Biochemist: What is the target, and how does the starting design sit on it?

Structural biologist: The target is a bacterial protein containing an Activator of Hsp90 ATPase homologue 1/2-like C-terminal domain, and the design is a 77-residue minibinder. All structures and binding outcomes here are computed rather than measured.

Biochemist: The target sequence is: MNKAAENAKVEPFVISRTFDAPRELVFKVFTDPEHMKHWWGPKGFKVIAAEMDLRPGGTFHYGMQAPDGSTMWGRFVYREISAPDRVVFISSFSDAEGGLTRHPMAPGWPMEMLTVFAFEEIDDGRTKLNVTSSAYNASDEEIATFEKGYPSMTQGWGGTLEQLGTYLASVQKP

The binder starts as: SRRRRRFRELSEAADEAARRYGGLSPREFIDYMQRFLKYLVKDPELFDRLSPEQQEIYRKIAARLPDEAKKRGLLGF

Modelled complex:
Amino acid sequence: MNKAAENAKVEPFVISRTFDAPRELVFKVFTDPEHMKHWWGPKGFKVIAAEMDLRPGGTFHYGMQAPDGSTMWGRFVYREISAPDRVVFISSFSDAEGGLTRHPMAPGWPMEMLTVFAFEEIDDGRTKLNVTSSAYNASDEEIATFEKGYPSMTQGWGGTLEQLGTYLASVQKP
Amino acid sequence: SRRRRRFRELSEAADEAARRYGGLSPREFIDYMQRFLKYLVKDPELFDRLSPEQQEIYRKIAARLPDEAKKRGLLGF
Repeated sequence: MNKAAENAKVEPFVISRTFDAPRELVFKVFTDPEHMKHWWGPKGFKVIAAEMDLRPGGTFHYGMQAPDGSTMWGRFVYREISAPDRVVFISSFSDAEGGLTRHPMAPGWPMEMLTVFAFEEIDDGRTKLNVTSSAYNASDEEIATFEKGYPSMTQGWGGTLEQLGTYLASVQKP
Repeated sequence: SRRRRRFRELSEAADEAARRYGGLSPREFIDYMQRFLKYLVKDPELFDRLSPEQQEIYRKIAARLPDEAKKRGLLGF
């Protein structure tokens, strides 16, 4: 049986947004944990931990708390950091100690995702962010699960990037 | 041994979840799944040692959570 015949459309997750902020500022707020703690995460979540070692092979380990008190943890393992253009990393769910685990609300989700933040200068003072994400080292079943989750990922990332826009405006106020 | 302690703790969590299942809040479903994953990611063989009833409660919780995550936009996080 041919994989291409069974799955006629295989695409990464993609979301793009434009921000009224210079590319270097947008890149900085993605690469500094003191900035990320103010906007990172789905709407309604509060960042309760953020530790970042920004280098290839380094990690960003974070914890988030929902309004109901439940917590979720994640980590990035950086692959490439090309300031101010691009960050490439393996993202995953983690325990509170930084160990790899599965999504606690969807254990069939891929454990790891290859994610790219790409920052494009549009005009003086404006930046286009492209986020792409693909299942990484995942079974065919996990890949199918991931692709079915794209509407939910659009919703979650959309809320997160709206918070980013608000945060960028706040740090640029005189 | 550490493996026997892990199995005992996993087994106890499954029994507790089964007794409470009809009254669990969404937060508690997440808490139980995190407790299960604490052991099962490190030692997946422990699942096969659970009783059929213990395996079933894991499956019930695991099956219910993805719809909640989808509704809340949490699958990518």

Structural biologist: Binder helices 2 and 4 lie against the target loop from Thr101 to Pro107, with binder Ile30, Leu65, Glu68 and Ala69 around target Met105. In the binder's tail, Leu74 meets target Pro42 and Phe45, Leu75 meets Trp109, and Phe77 reaches Trp40.

Biochemist: What do I30L and L75F do?

Structural biologist: Predicted affinity increases, and this design becomes the parent, the best so far, on which further mutations are made. Leu30 in helix 2 keeps target Met105 and adds Pro104. Phe75 loses a backbone hydrogen bond to target Trp109 but extends its packing to His103, Ala106 and Met153. Broader nonpolar contact may help, though neither mutation can take the credit alone.

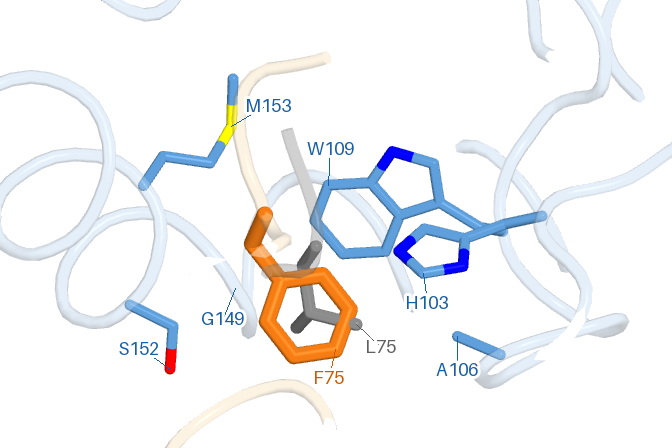
L75F beside target His103, Trp109 and Met153, with the old side chain gray, the new one orange and target residues blue. In every panel, a dashed line is a polar contact in that particular model; the text follows the consensus of the predictions, so the two can differ.

Biochemist: And L37Q with F77N?

Structural biologist: That is a poorer predicted binder. In helix 2, Gln37 keeps target Arg102 but loses Pro104, while Asn77 leaves Trp40, Gly41 and Pro42 for Phe93. Both put polar amides where hydrophobic side chains were packed, a likely cost.

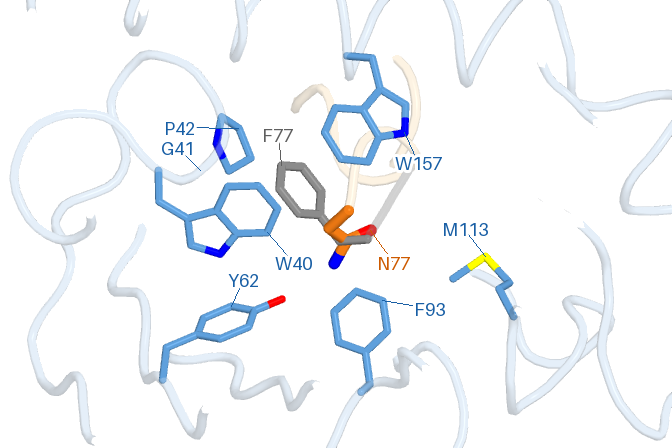
F77N with target Trp40, Gly41, Pro42 and Phe93.

Biochemist: What about L74P?

Structural biologist: The modelled interaction gets much weaker, and no reliable placement emerges. The parent's Leu74 rests on target Pro42, Phe45 and Met72, and its backbone hydrogen-bonds to His103. Proline has less reach and no backbone NH, so it may disrupt both roles.

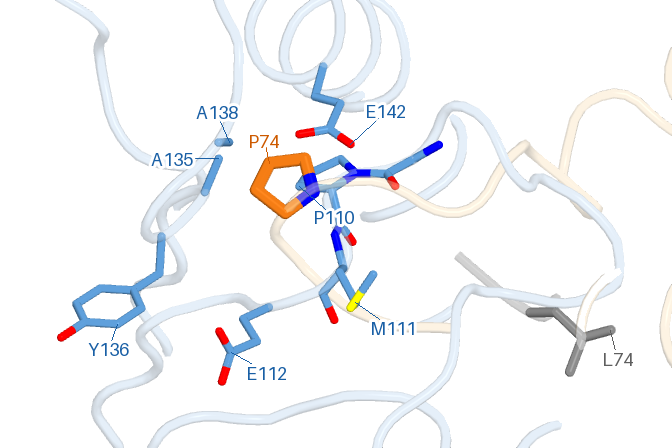
L74P laid onto the parent's pose, with target Trp109, Met111 and Tyr136.

Biochemist: How do G73D and G76V fare?

Structural biologist: They bring a large predicted loss, with no trustworthy binding mode. In the parent's tail, Gly73 grazes target Pro42 and Gly156, and Gly76 makes a backbone hydrogen bond to Trp157. Glycine may allow a tight fit or a bend that larger residues resist, but either mutation could be responsible.

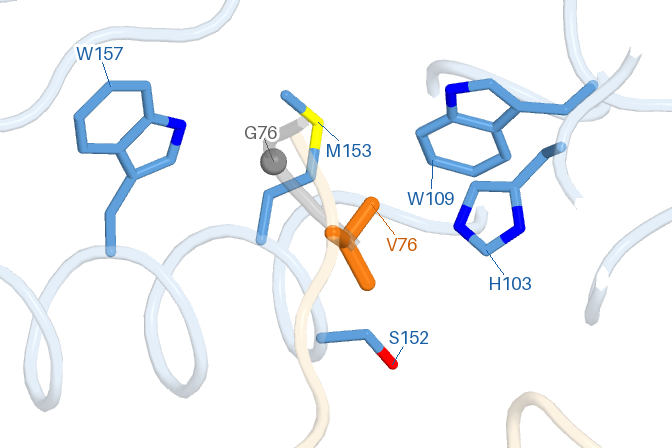
G76V with target Trp109, Met153 and Trp157.

Biochemist: What happens with F75H?

Structural biologist: Predicted affinity decreases. His75 still lies against target Trp109, Ser152 and Met153 and adds a hydrogen bond to Ser152, but loses His103 and Ala106. I infer that one polar bond doesn't repay the reduced hydrophobicity here.

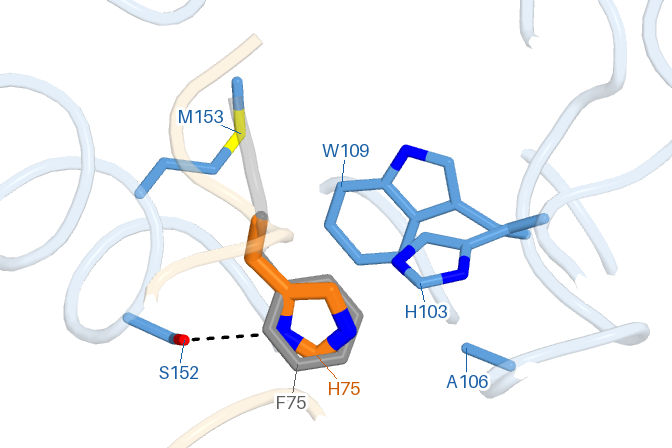
F75H with target Trp109, Ser152 and Met153.

Biochemist: And E68Y plus K70W?

Structural biologist: The pair is computed to be strongly unfavorable, and the binder's position becomes uncertain. In the parent's helix 4, Glu68 leans on target Met105 and Lys70 brushes Ser152 and Gln155. Two bulky rings might crowd this region, but that is conjecture.

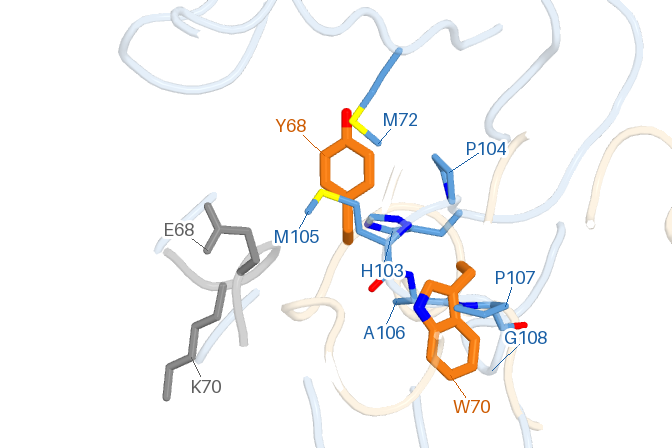
K70W and E68Y laid onto the parent's pose, with target His103, Pro104 and Met105.

Biochemist: What about V41F with F75L?

Structural biologist: This is a far poorer predicted binder, lacking a dependable pose. The parent's Val41, in helix 2, sits against target Thr101, where a ring may not fit. Leu75 trims the packing that Phe75 offers, but the starting design accommodates it, so I suspect Phe41 without being able to isolate it.

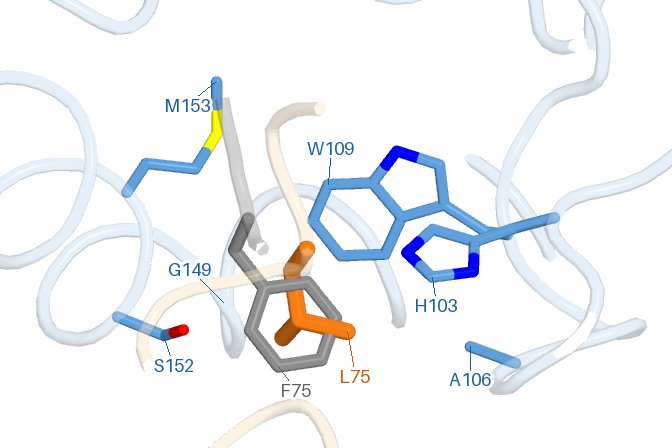
F75L with target His103, Trp109 and Met153.

Biochemist: How does A62R with K70Y do?

Structural biologist: Predicted affinity falls sharply. In helix 4, Arg62 keeps alanine's contact with target Pro107, and Tyr70 gains packing and a backbone hydrogen bond at Ser152. Meanwhile, binder Arg72 loses its salt bridge to target Asp68 and its hydrogen bond to Ser70, and binder Leu74 leaves Met72. This mixed exchange doesn't readily explain so large a drop.

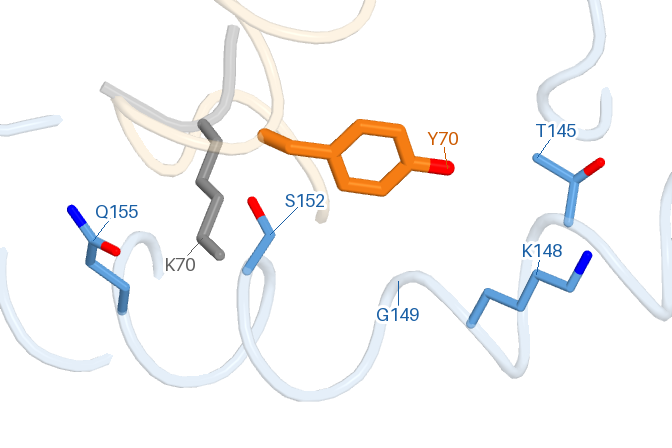
K70Y with target Gly149, Ser152 and Gln155.

Biochemist: And P66T?

Structural biologist: The modelled interaction gets much stronger, making this the new parent. Pro66 in helix 4 only skims target Met105 and Ala106, whereas Thr66 forms two hydrogen bonds to the Met105 backbone, one from its own backbone and one from its side chain. Threonine supplies an NH and a hydroxyl that proline lacks, which probably explains the gain. The backbones of binder Lys70 and Lys71 also bond to target Ser152 and Gln155.

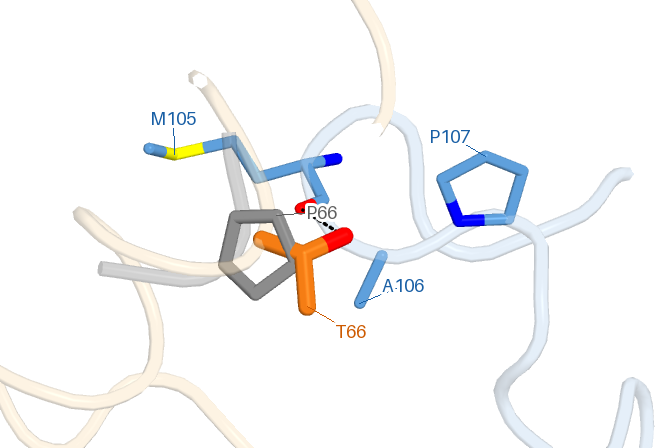
P66T with target Met105, Ala106 and Pro107.

Biochemist: What do A13L and D67E do?

Structural biologist: Predicted affinity is essentially unchanged, so the parent stays. Neither position 13 in helix 1 nor 67 in helix 4 holds a steady target contact, before or after. Binder Gly76 gains a backbone hydrogen bond to target Trp157, without evident benefit.

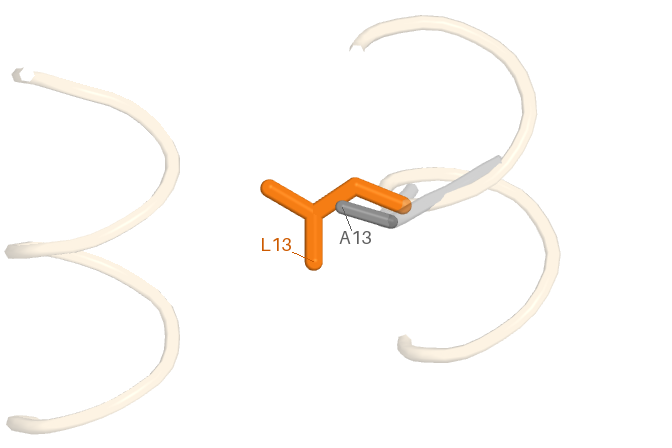
A13L, with no target residue near enough to be drawn.

Biochemist: What about L37I and V41D?

Structural biologist: Together they are computed to be very unfavorable. Ile37 retains target Pro104 but loses Arg102. Asp41 leaves Thr101 to lie against Arg102 and hydrogen-bond to its backbone. Stripping water from a carboxylate may cost more than that bond returns, though the altered shape at 37 could matter too.

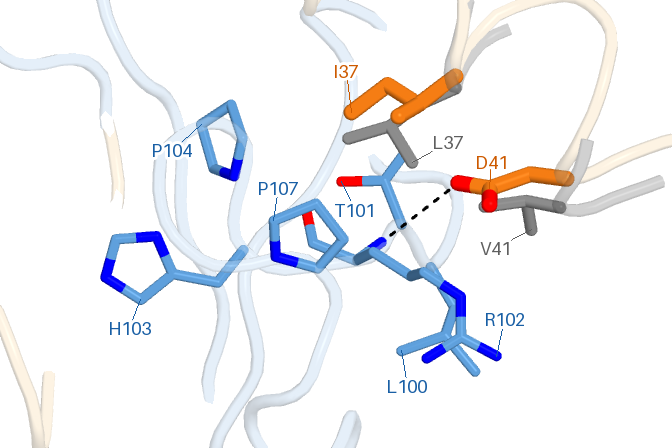
L37I and V41D with target Thr101, Arg102 and Pro104.

Biochemist: And L37F with A62L?

Structural biologist: The result is a much poorer predicted binder. Phe37 moves from target Arg102 and Pro104 to Pro107 and Gly108, and Leu62 scarcely reaches Pro107, where alanine packs. Binder Leu30 and Met33 also lose Pro104, suggesting that the added bulk unseats helix 2.

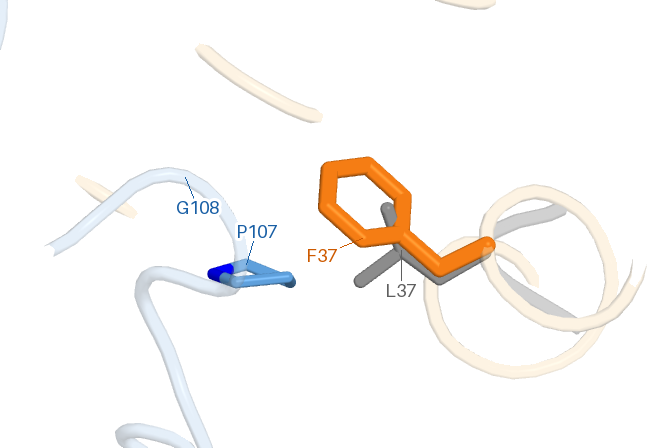
L37F with target Pro107 and Gly108, the parent laid onto the new pose.

Biochemist: How do R72Y and F75K fare?

Structural biologist: The modelled interaction weakens greatly, and the binder shifts. Tyr72, in helix 4, packs against target Pro42 and Phe45, more contact than arginine makes. Lys75, however, abandons the site around Trp109 for Gly156 and Trp157, and the backbone bonds of binder Lys70 and Lys71 disappear. A charge plausibly suits that largely nonpolar site badly, though Tyr72 may contribute.

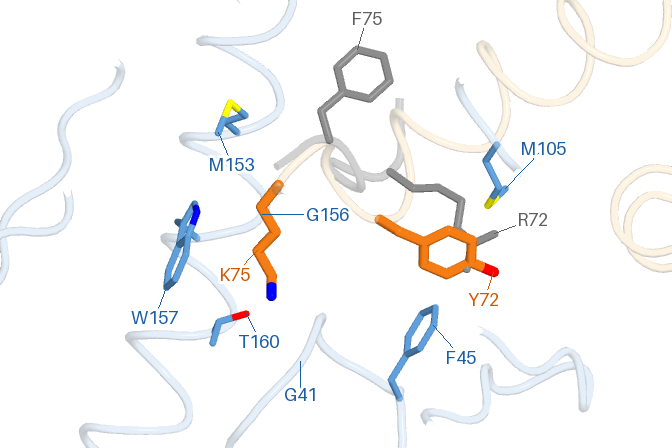
F75K and R72Y with target Phe45, Gly156 and Trp157.

Biochemist: What about A13L with F75L?

Structural biologist: That is a predicted gain, and it becomes the parent. Leu75 gives up target Ala106 and Gly149, keeps Trp109 and Ser152, and restores the backbone hydrogen bond to Trp109. Leu13 has no steady target contact and makes no apparent difference alongside D67E, so Leu75 is the likelier cause. The earlier designs that swap leucine and phenylalanine at 75 each carry another interface mutation and lack Thr66, so they don't settle the preference.

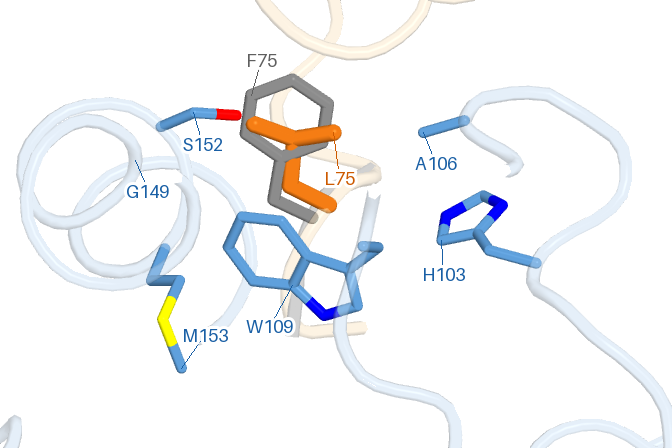
F75L with target Ala106, Trp109 and Ser152.

Biochemist: And G73K with F77A?

Structural biologist: Predicted affinity decreases steeply. Lys73 leans on target Gln155, which glycine only brushes, but Ala77 loses the contacts with Trp40, Gly41 and Pro42. The binder moves, and the backbone bonds from its residues 70, 71 and 75 vanish. Removing the ring, stiffening the tail, or both could be the cause.

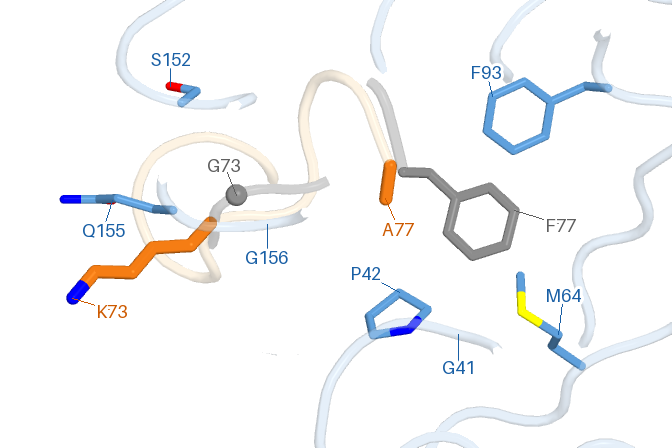
F77A and G73K with target Gly41, Pro42 and Gln155.

Biochemist: What does L75P do?

Structural biologist: It gives a large predicted loss. Pro75 keeps target Ser152 but loses both the packing and the hydrogen bond at Trp109, and binder Leu74 loses its bond to His103. Since Phe75 manages without the Trp109 bond, lost packing and a distorted tail probably matter as well.

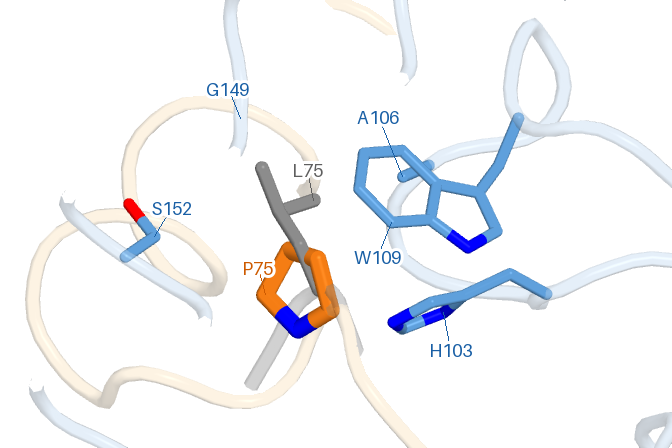
L75P with target His103, Trp109 and Ser152.

Biochemist: Which design is best overall?

Structural biologist: The one carrying A13L, I30L and P66T, with leucine back at 75. It is a far better predicted binder than the start, with a confidently modelled interface.

Its sequence is: SRRRRRFRELSELADEAARRYGGLSPREFLDYMQRFLKYLVKDPELFDRLSPEQQEIYRKIAARLTDEAKKRGLLGF

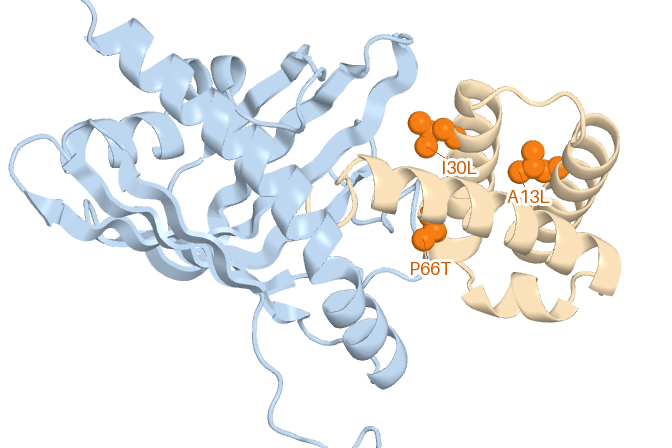
The final complex, with the target pale blue, the binder pale orange and side chains differing from the start as orange spheres.

Biochemist: So what does this target want from a binder?

Structural biologist: The predictions favor nonpolar cover for the target's Thr101 to Pro107 loop, from binder Leu30, Met33, Leu37, Val41 and Ala62, with Thr66 hydrogen-bonding to the Met105 backbone. In the tail, they favor Leu74 against target Pro42 and Phe45, a hydrophobic residue at 75 against Trp109, preferably leucine alongside Thr66, and Phe77 against Trp40.

They disfavor proline at binder positions 66, 74 and 75, and histidine at 75. On the less certain evidence of paired mutations, they also argue against charge at 41 or 75, extra bulk at 37, 41, 62, 68 or 70, polar or small replacements for Leu37 or Phe77, and replacing Gly73 or Gly76.